Interviewer: The target is a Rieske domain-containing protein from Pseudomonadota: MAIHDAGKADELAIGERKLLKLNGEKILLFRLESGYHAVQANCTHLMMPLKKGKLLDGKTLQCPIHRAEFDVASGEVIKWANFPPGIQALNIVRKEKCLKTYAVSVEDGQLSVEV

The starting nanobody, numbered sequentially, is: QVQLQESGGGLVQPGGSLRLSCAASGFSPDDLALYWVRQAPEKGLEWVSTIMLHDDYTYYKDSVKGRFTVSRDNAKNTLYLQMNSLKPEDAAQYYCAKRPDDDGDGWPNGLAYLYRGQGTQVTVSS

Backbone model:
Amino acid sequence: MAIHDAGKADELAIGERKLLKLNGEKILLFRLESGYHAVQANCTHLMMPLKKGKLLDGKTLQCPIHRAEFDVASGEVIKWANFPPGIQALNIVRKEKCLKTYAVSVEDGQLSVEV
Amino acid sequence: QVQLQESGGGLVQPGGSLRLSCAASGFSPDDLALYWVRQAPEKGLEWVSTIMLHDDYTYYKDSVKGRFTVSRDNAKNTLYLQMNSLKPEDAAQYYCAKRPDDDGDGWPNGLAYLYRGQGTQVTVSS
């Protein structure tokens, strides 16, 4: 586990995200009303990118490809892959899996992510 | 092409109200949010509020929460900022803004990179 610089806290508007590549891992860092949260940047369903995913109700990230939904703060599955119609046949072998989360800290306005 | 044009600024007394408008068009399906940002003379840009385009969920800077309301009229392609209980510290050039379409890996996410209109001036008399 190593601590990585992730930029300045106040340069990220609430509701914004940024894509980081730290120690070979792609990470999405979000600023929400609840604070700063970091999750893996690829959906656990079929590893499709999450960076263009909608942020529902200010807290839930929806995969733009298969519409699996995850709570950003915890990485927990809110809704599993359900798009396009018929994708559910694949879910027989692709069980629900939470997003990996990463610890985020703020000191003196500076963000750090533990990878 | 994205086009953003702000209007509705003016001179108001402390405690007064203004409603800013932003004519906003040319968005791509990938656009996630619109923002209000402001800049006082000789100061940096300051984020004020966010509205998410898909469900109109809103966020506010703590100092304006309860006083400012952002909203949209999609039929008119217009973003609004209703500003109530205005204070001298709210005086600034106000802009509506969006993230540029290019979302390259690892680029910094500072307010200065946002695409914005020419702005509209809000002056609070003291």
């Amino acid at each position: 586990m190593a601590i990585h610089d992730a930029g300045k806290a106040d340069e990220l508007a609430i509701g914004e995200r940024k894509l980081l590549k730290l120690n070979g891992e792609k990470i999405l860092l979000f600023r929400l009303e609840s604070g700063y949260h970091a999750v893996q940047a690829n959906c656990t369903h079929l590893m499709m990118p999450l960076k263009k995913g909608k942020l529902l109700d200010g807290k839930t990230l929806q995969c733009p490809i298969h519409r699996a939904e995850f709570d950003v703060a915890s990485g927990e599955v809110i809704k599993w892959a359900n798009f396009p119609p018929g994708i559910q046949a694949l879910n027989i072998v692709r069980k629900e899996k939470c997003l990996k989360t990463y610890a985020v800290s703020v000191e003196d306005g500076q963000l750090s992510v533990e990878v | 092409q994205v086009q953003l044009q702000e209007s509705g600024g003016g001179l108001v007394q402390p405690g007064g109200s203004l409603r800013l408008s932003c004519a906003a068009s040319g968005f791509s399906p990938d656009d996630l949010a619109l923002y209000w940002v402001r800049q006082a003379p000789e100061k940096g840009l300051e984020w004020v509020s966010t509205i998410m385009l898909h469900d109109d969920y809103t966020y506010y800077k703590d100092s304006v929460k309860g006083r400012f309301t952002v909203s949209r009229d999609n039929a008119k392609n217009t973003l609004y900022l209703q500003m109530n209980s205005l204070k001298p510290e709210d005086a600034a050039q106000y802009y509506c803004a969006k993230r540029p379409d290019d979302d390259g890996d690892g680029w910094p996410n500072g307010l200065a990179y946002l695409y914005r209109g020419q702005g509209t001036q809000v002056t609070v008399s003291s």

All structures and outcomes here come from computation rather than experiment.

What does T50Y/Y57R/D103M do to the binder?

Designer: It scores about level with the start, which remains the working design. Binder position 50 trades a hydrogen bond to the target's I14 backbone for packing on A13. R57 forms a salt bridge with target E33 instead of lying against D57 and G58, and M103 reaches target R17 and K18. The pose shifts and binder D30 loses its salt bridge to target K52, so gains and losses may cancel.

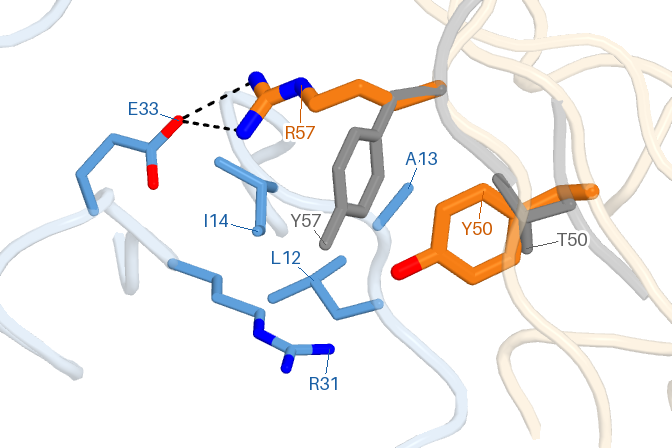
T50Y/Y57R near target I14 and E33, with the old binder laid onto the new pose, old side chains gray, new ones orange and target residues blue. In every panel, a dashed line is a polar contact in that particular model; the text counts only contacts that most of the models share.

Interviewer: What about T50V/H54D?

Designer: Predicted affinity falls sharply, and no reliable pose emerges. Valine lacks the hydroxyl that T50 offers the target's I14 backbone. H54 packs along target K54, L55 and L56 and hydrogen bonds to the L55 backbone, a role aspartate probably fills poorly. Either loss could be responsible.

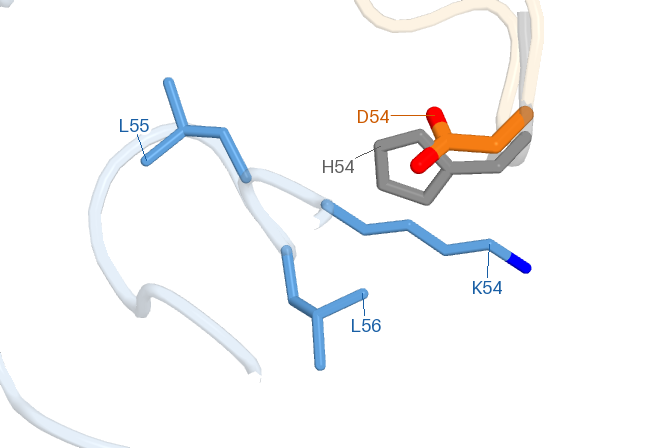
H54D beside target K54, L55 and L56.

Interviewer: And D56G/G106Y/N109A?

Designer: This mutant scores above the start and becomes the working design. In CDR3, A109 keeps the asparagine's contact with target K18 and adds E16, while binder L111 gains packing and a backbone-to-backbone hydrogen bond with target E11. The smaller side chain may let the loop settle closer. Position 56 still makes no lasting contact and 106 still only grazes target L19, but no mutation can be credited alone.

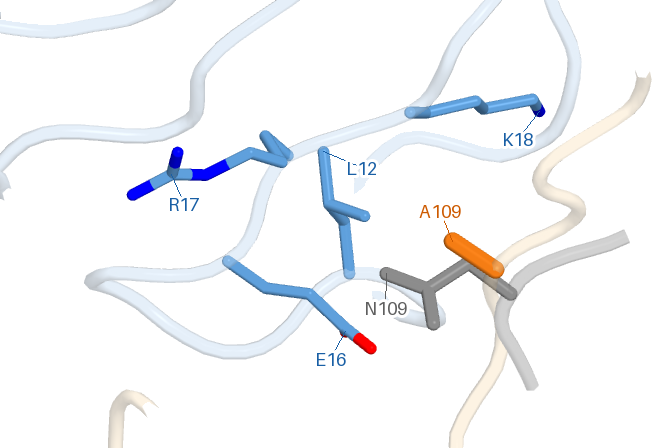
N109A with target E16, R17 and K18.

Interviewer: How does D30Q/Y57E compare?

Designer: Computed binding is essentially unchanged, so neither mutation is kept. Q30 holds target K52 by a hydrogen bond instead of a salt bridge. E57 gives up the tyrosine's packing and puts a negative charge near target D57, and binder H54 loses its hold on target L55. These changes look unfavorable, so the contacts don't explain the tie.

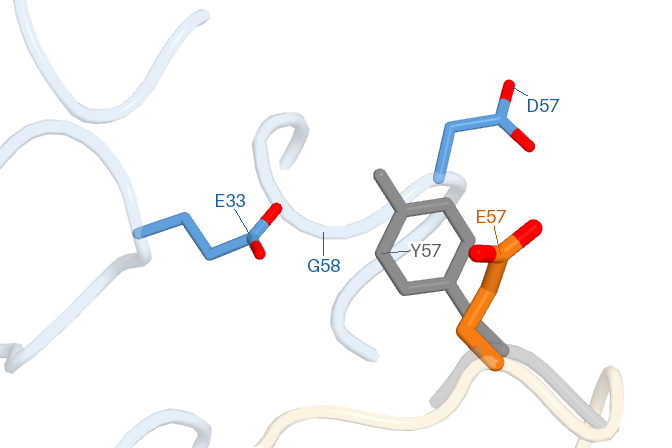
Y57E near target E33, D57 and G58.

Interviewer: What happens with Y57K/D105Q?

Designer: Predicted affinity rises, and both mutations join the working design. In CDR2, K57 still packs against target D57 and adds a salt bridge that tyrosine cannot make. Binder D55 is no longer close to that same acid, although binder K65 loses its salt bridge to target E33. Position 105 goes from brushing target L19 and K51 to no consistent contact.

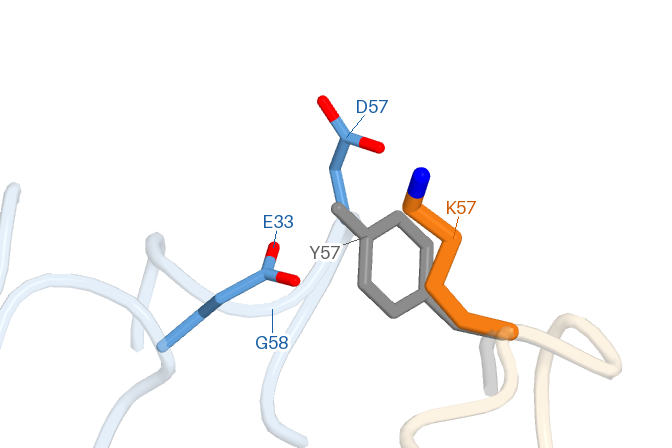
Y57K near target E33, D57 and G58.

Interviewer: And K57Y on its own?

Designer: It is expected to hurt, so lysine stays. Tyrosine regains contact with target G58 but forfeits the salt bridge, and binder D55 again sits near the like charge of target D57. This single mutation shows that lysine is preferred to tyrosine here, probably because it complements that acid.

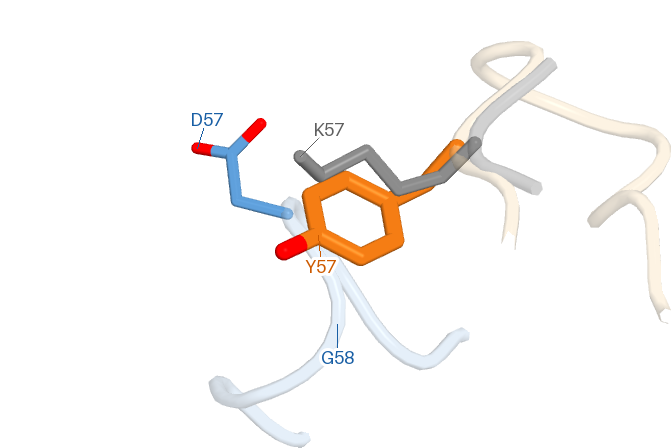
K57Y beside target D57 and G58.

Interviewer: What does A112S do?

Designer: Computed binding goes up, making this the working design. Neither alanine nor serine touches the target consistently, so the contacts offer no explanation. The hydroxyl might influence the shape of CDR3, but that is conjecture.

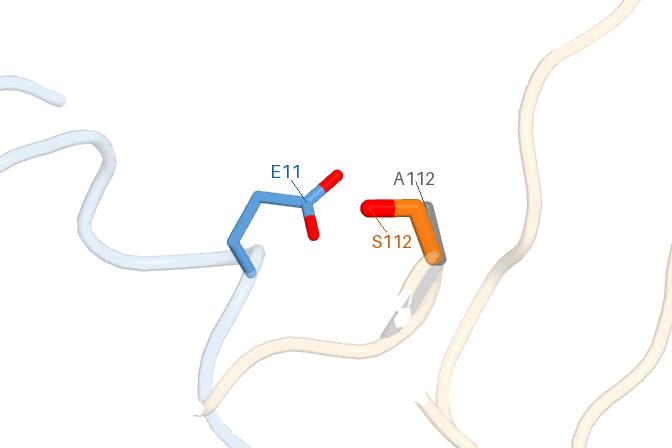
A112S with target E11.

Interviewer: How does W107Y/S112E fare?

Designer: It scores below the working design. W107 lies against target K51 and K52, whose long side chains suit a broad ring. Y107 instead hydrogen bonds to the target's R17 backbone, while binder R99 loses its own bond there and L111 loses its bond to target E11. Position 112 stays out of steady contact, though its new charge could still matter.

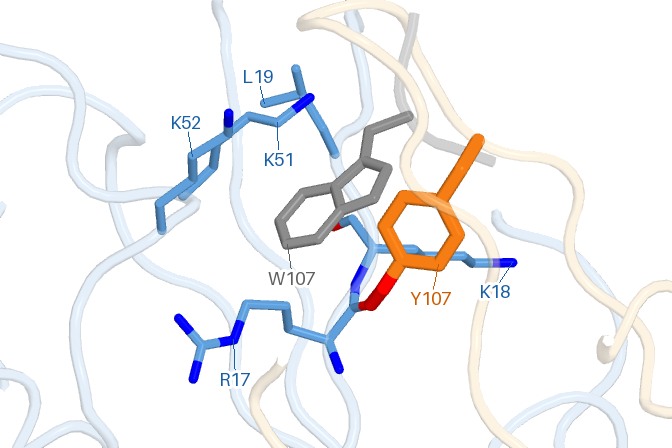
W107Y among target R17, K51 and K52.

Interviewer: What about M52R/K57Y/W107Y?

Designer: Computed binding goes down steeply, with no dependable pose to inspect. The mutant replaces the methionine resting on target L55, the lysine paired with target D57 and the tryptophan against target K51 and K52. A charged arginine probably suits that leucine poorly, but its share is unknown.

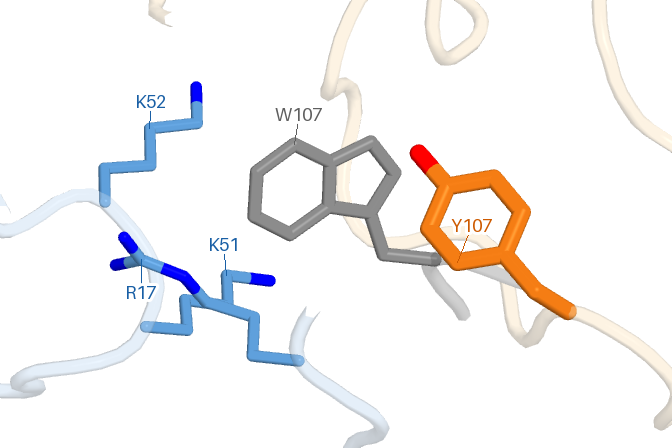
W107Y near target R17, K51 and K52, with the mutant laid onto the earlier design's pose.

Interviewer: And Y35W/Y59D?

Designer: This pair scores far below the working design and cannot be placed with confidence. Binder Y35 contacts target A13, and binder Y59 contacts target I14 and E33. Tryptophan may be too bulky at 35, while aspartate at 59 removes a ring and could repel E33.

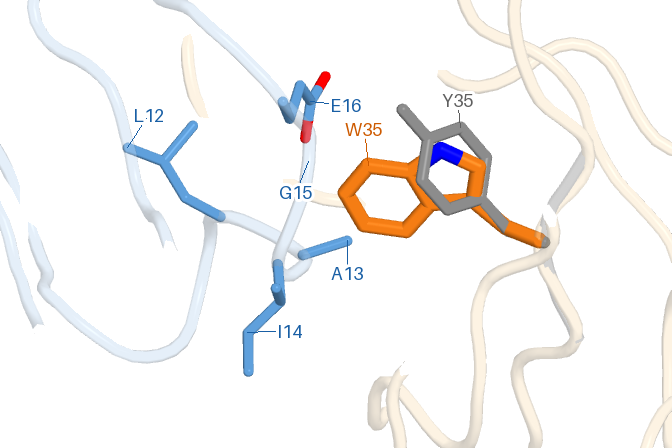
Y35W near target A13, I14 and E16, with the mutant laid onto the earlier design's pose.

Interviewer: What comes of L32I/S112D?

Designer: Predicted affinity falls a long way. In CDR1, I32 contacts target K52 where leucine contacted K54, and D112, like serine, has no steady partner. Such modest changes don't account for the size of the drop. Isoleucine's branching near the backbone or the new charge might disturb a loop.

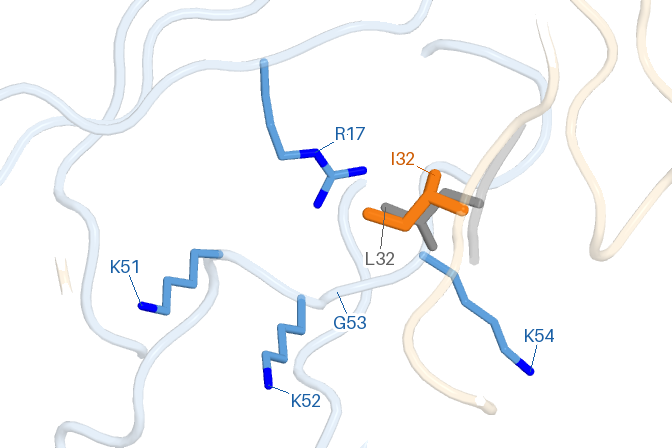
L32I beside target K52, G53 and K54.

Interviewer: How about K57Y/W107Y?

Designer: Together they are expected to hurt greatly. Position 57 loses its salt bridge to target D57, position 107 moves from target K51 and K52 to K18, and binder R99 loses its bond to the target's R17 backbone. The drop exceeds that of K57Y alone, suggesting that W107 matters, although that earlier mutant had alanine at 112.

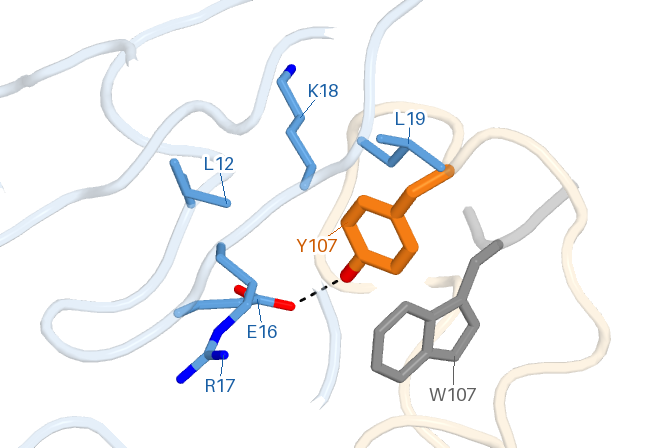
W107Y near target R17, K18 and L19, with the old binder laid onto the new pose.

Interviewer: And H54D/K57Y/W107Y?

Designer: It scores far below the working design, and its pose is uncertain. Beyond the previous pair, it removes the histidine that packs against target K54 and L56 and bonds to the L55 backbone. That pair is already very costly, so the effect of H54D can't be separated.

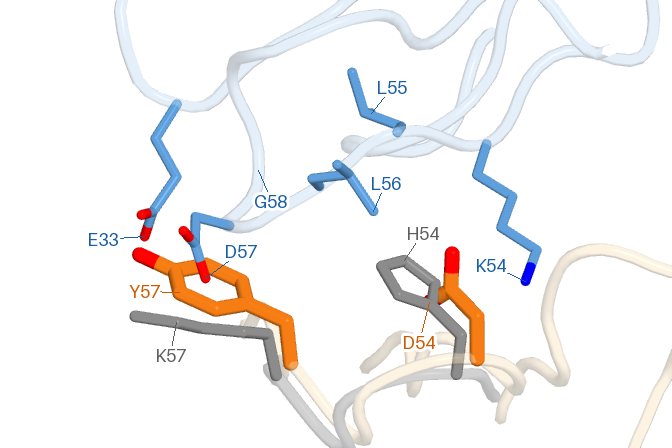
H54D/K57Y with target K54, L55, L56 and D57.

Interviewer: What does G110R do?

Designer: Computed binding goes down. The backbone of G110 hydrogen bonds to target E16, whereas arginine merely grazes target E11. Binder L111 loses its backbone bond to E11, and binder D102 loses its salt bridge to target K51. The loop probably needs glycine's small size or flexibility to lie against the target.

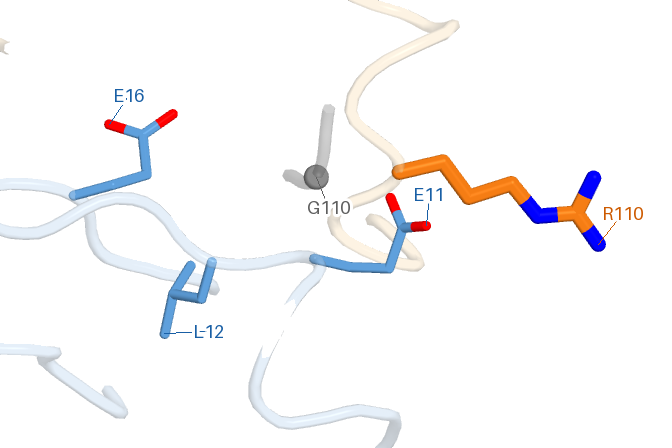
G110R near target E11, L12 and E16.

Interviewer: And Y35E/G110L/S112G?

Designer: Predicted affinity falls heavily, leaving no trustworthy pose. The mutant removes the ring against target A13, the glycine bonded to target E16 and the serine favored at 112. Leucine may crowd the loop and glutamate may repel E16, but neither idea is tested separately.

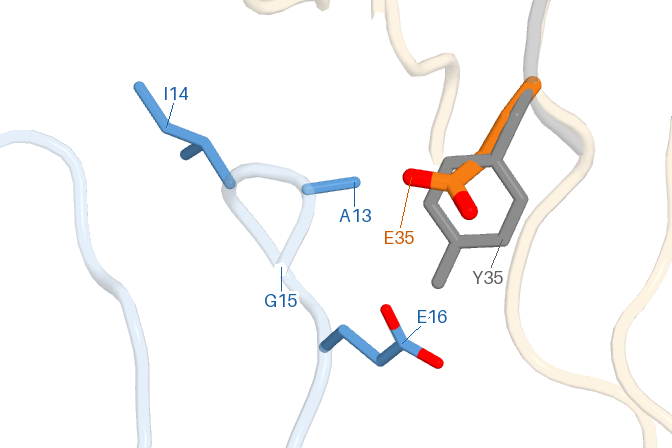
Y35E near target A13 and E16, with the mutant laid onto the earlier design's pose.

Interviewer: Which design is best overall?

Designer: The one carrying D56G/Y57K/D105Q/G106Y/N109A/A112S. It scores far above the start, with a moderately confident predicted interface. Its sequence is: QVQLQESGGGLVQPGGSLRLSCAASGFSPDDLALYWVRQAPEKGLEWVSTIMLHDGKTYYKDSVKGRFTVSRDNAKNTLYLQMNSLKPEDAAQYYCAKRPDDDGQYWPAGLSYLYRGQGTQVTVSS

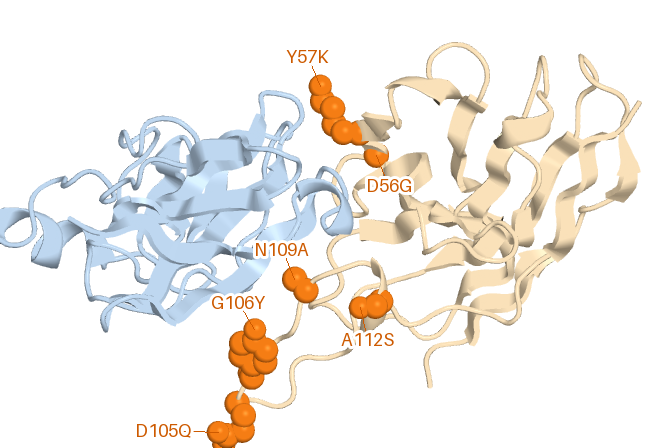
The final complex, with the target pale blue, the binder pale orange and side chains that differ from the start as orange spheres.

Interviewer: What does this target want from a binder?

Designer: The predictions favor lysine at binder position 57, paired with target D57, glycine at 110, bonded to target E16, and serine over alanine at 112. Single mutations support each of these.

Combined mutations suggest, less firmly, a small side chain at 109 beside target K18, tryptophan at 107 against target K51 and K52, and tyrosines at 35 and 59 over target A13 and I14. They also favor keeping binder L32, M52 and H54 along the target's K54 to L56 loop. Binder T50, H54, D55, R99 and L111 supply modelled hydrogen bonds to the target's backbone, while the acids at 30 and 102 pair with its lysines.

The predictions argue against bulk at 110 and against tyrosine at 57, especially alongside tyrosine at 107. Acids at 35, 54, 59 and 112 also appear only in lower-scoring mutants, though always with other mutations.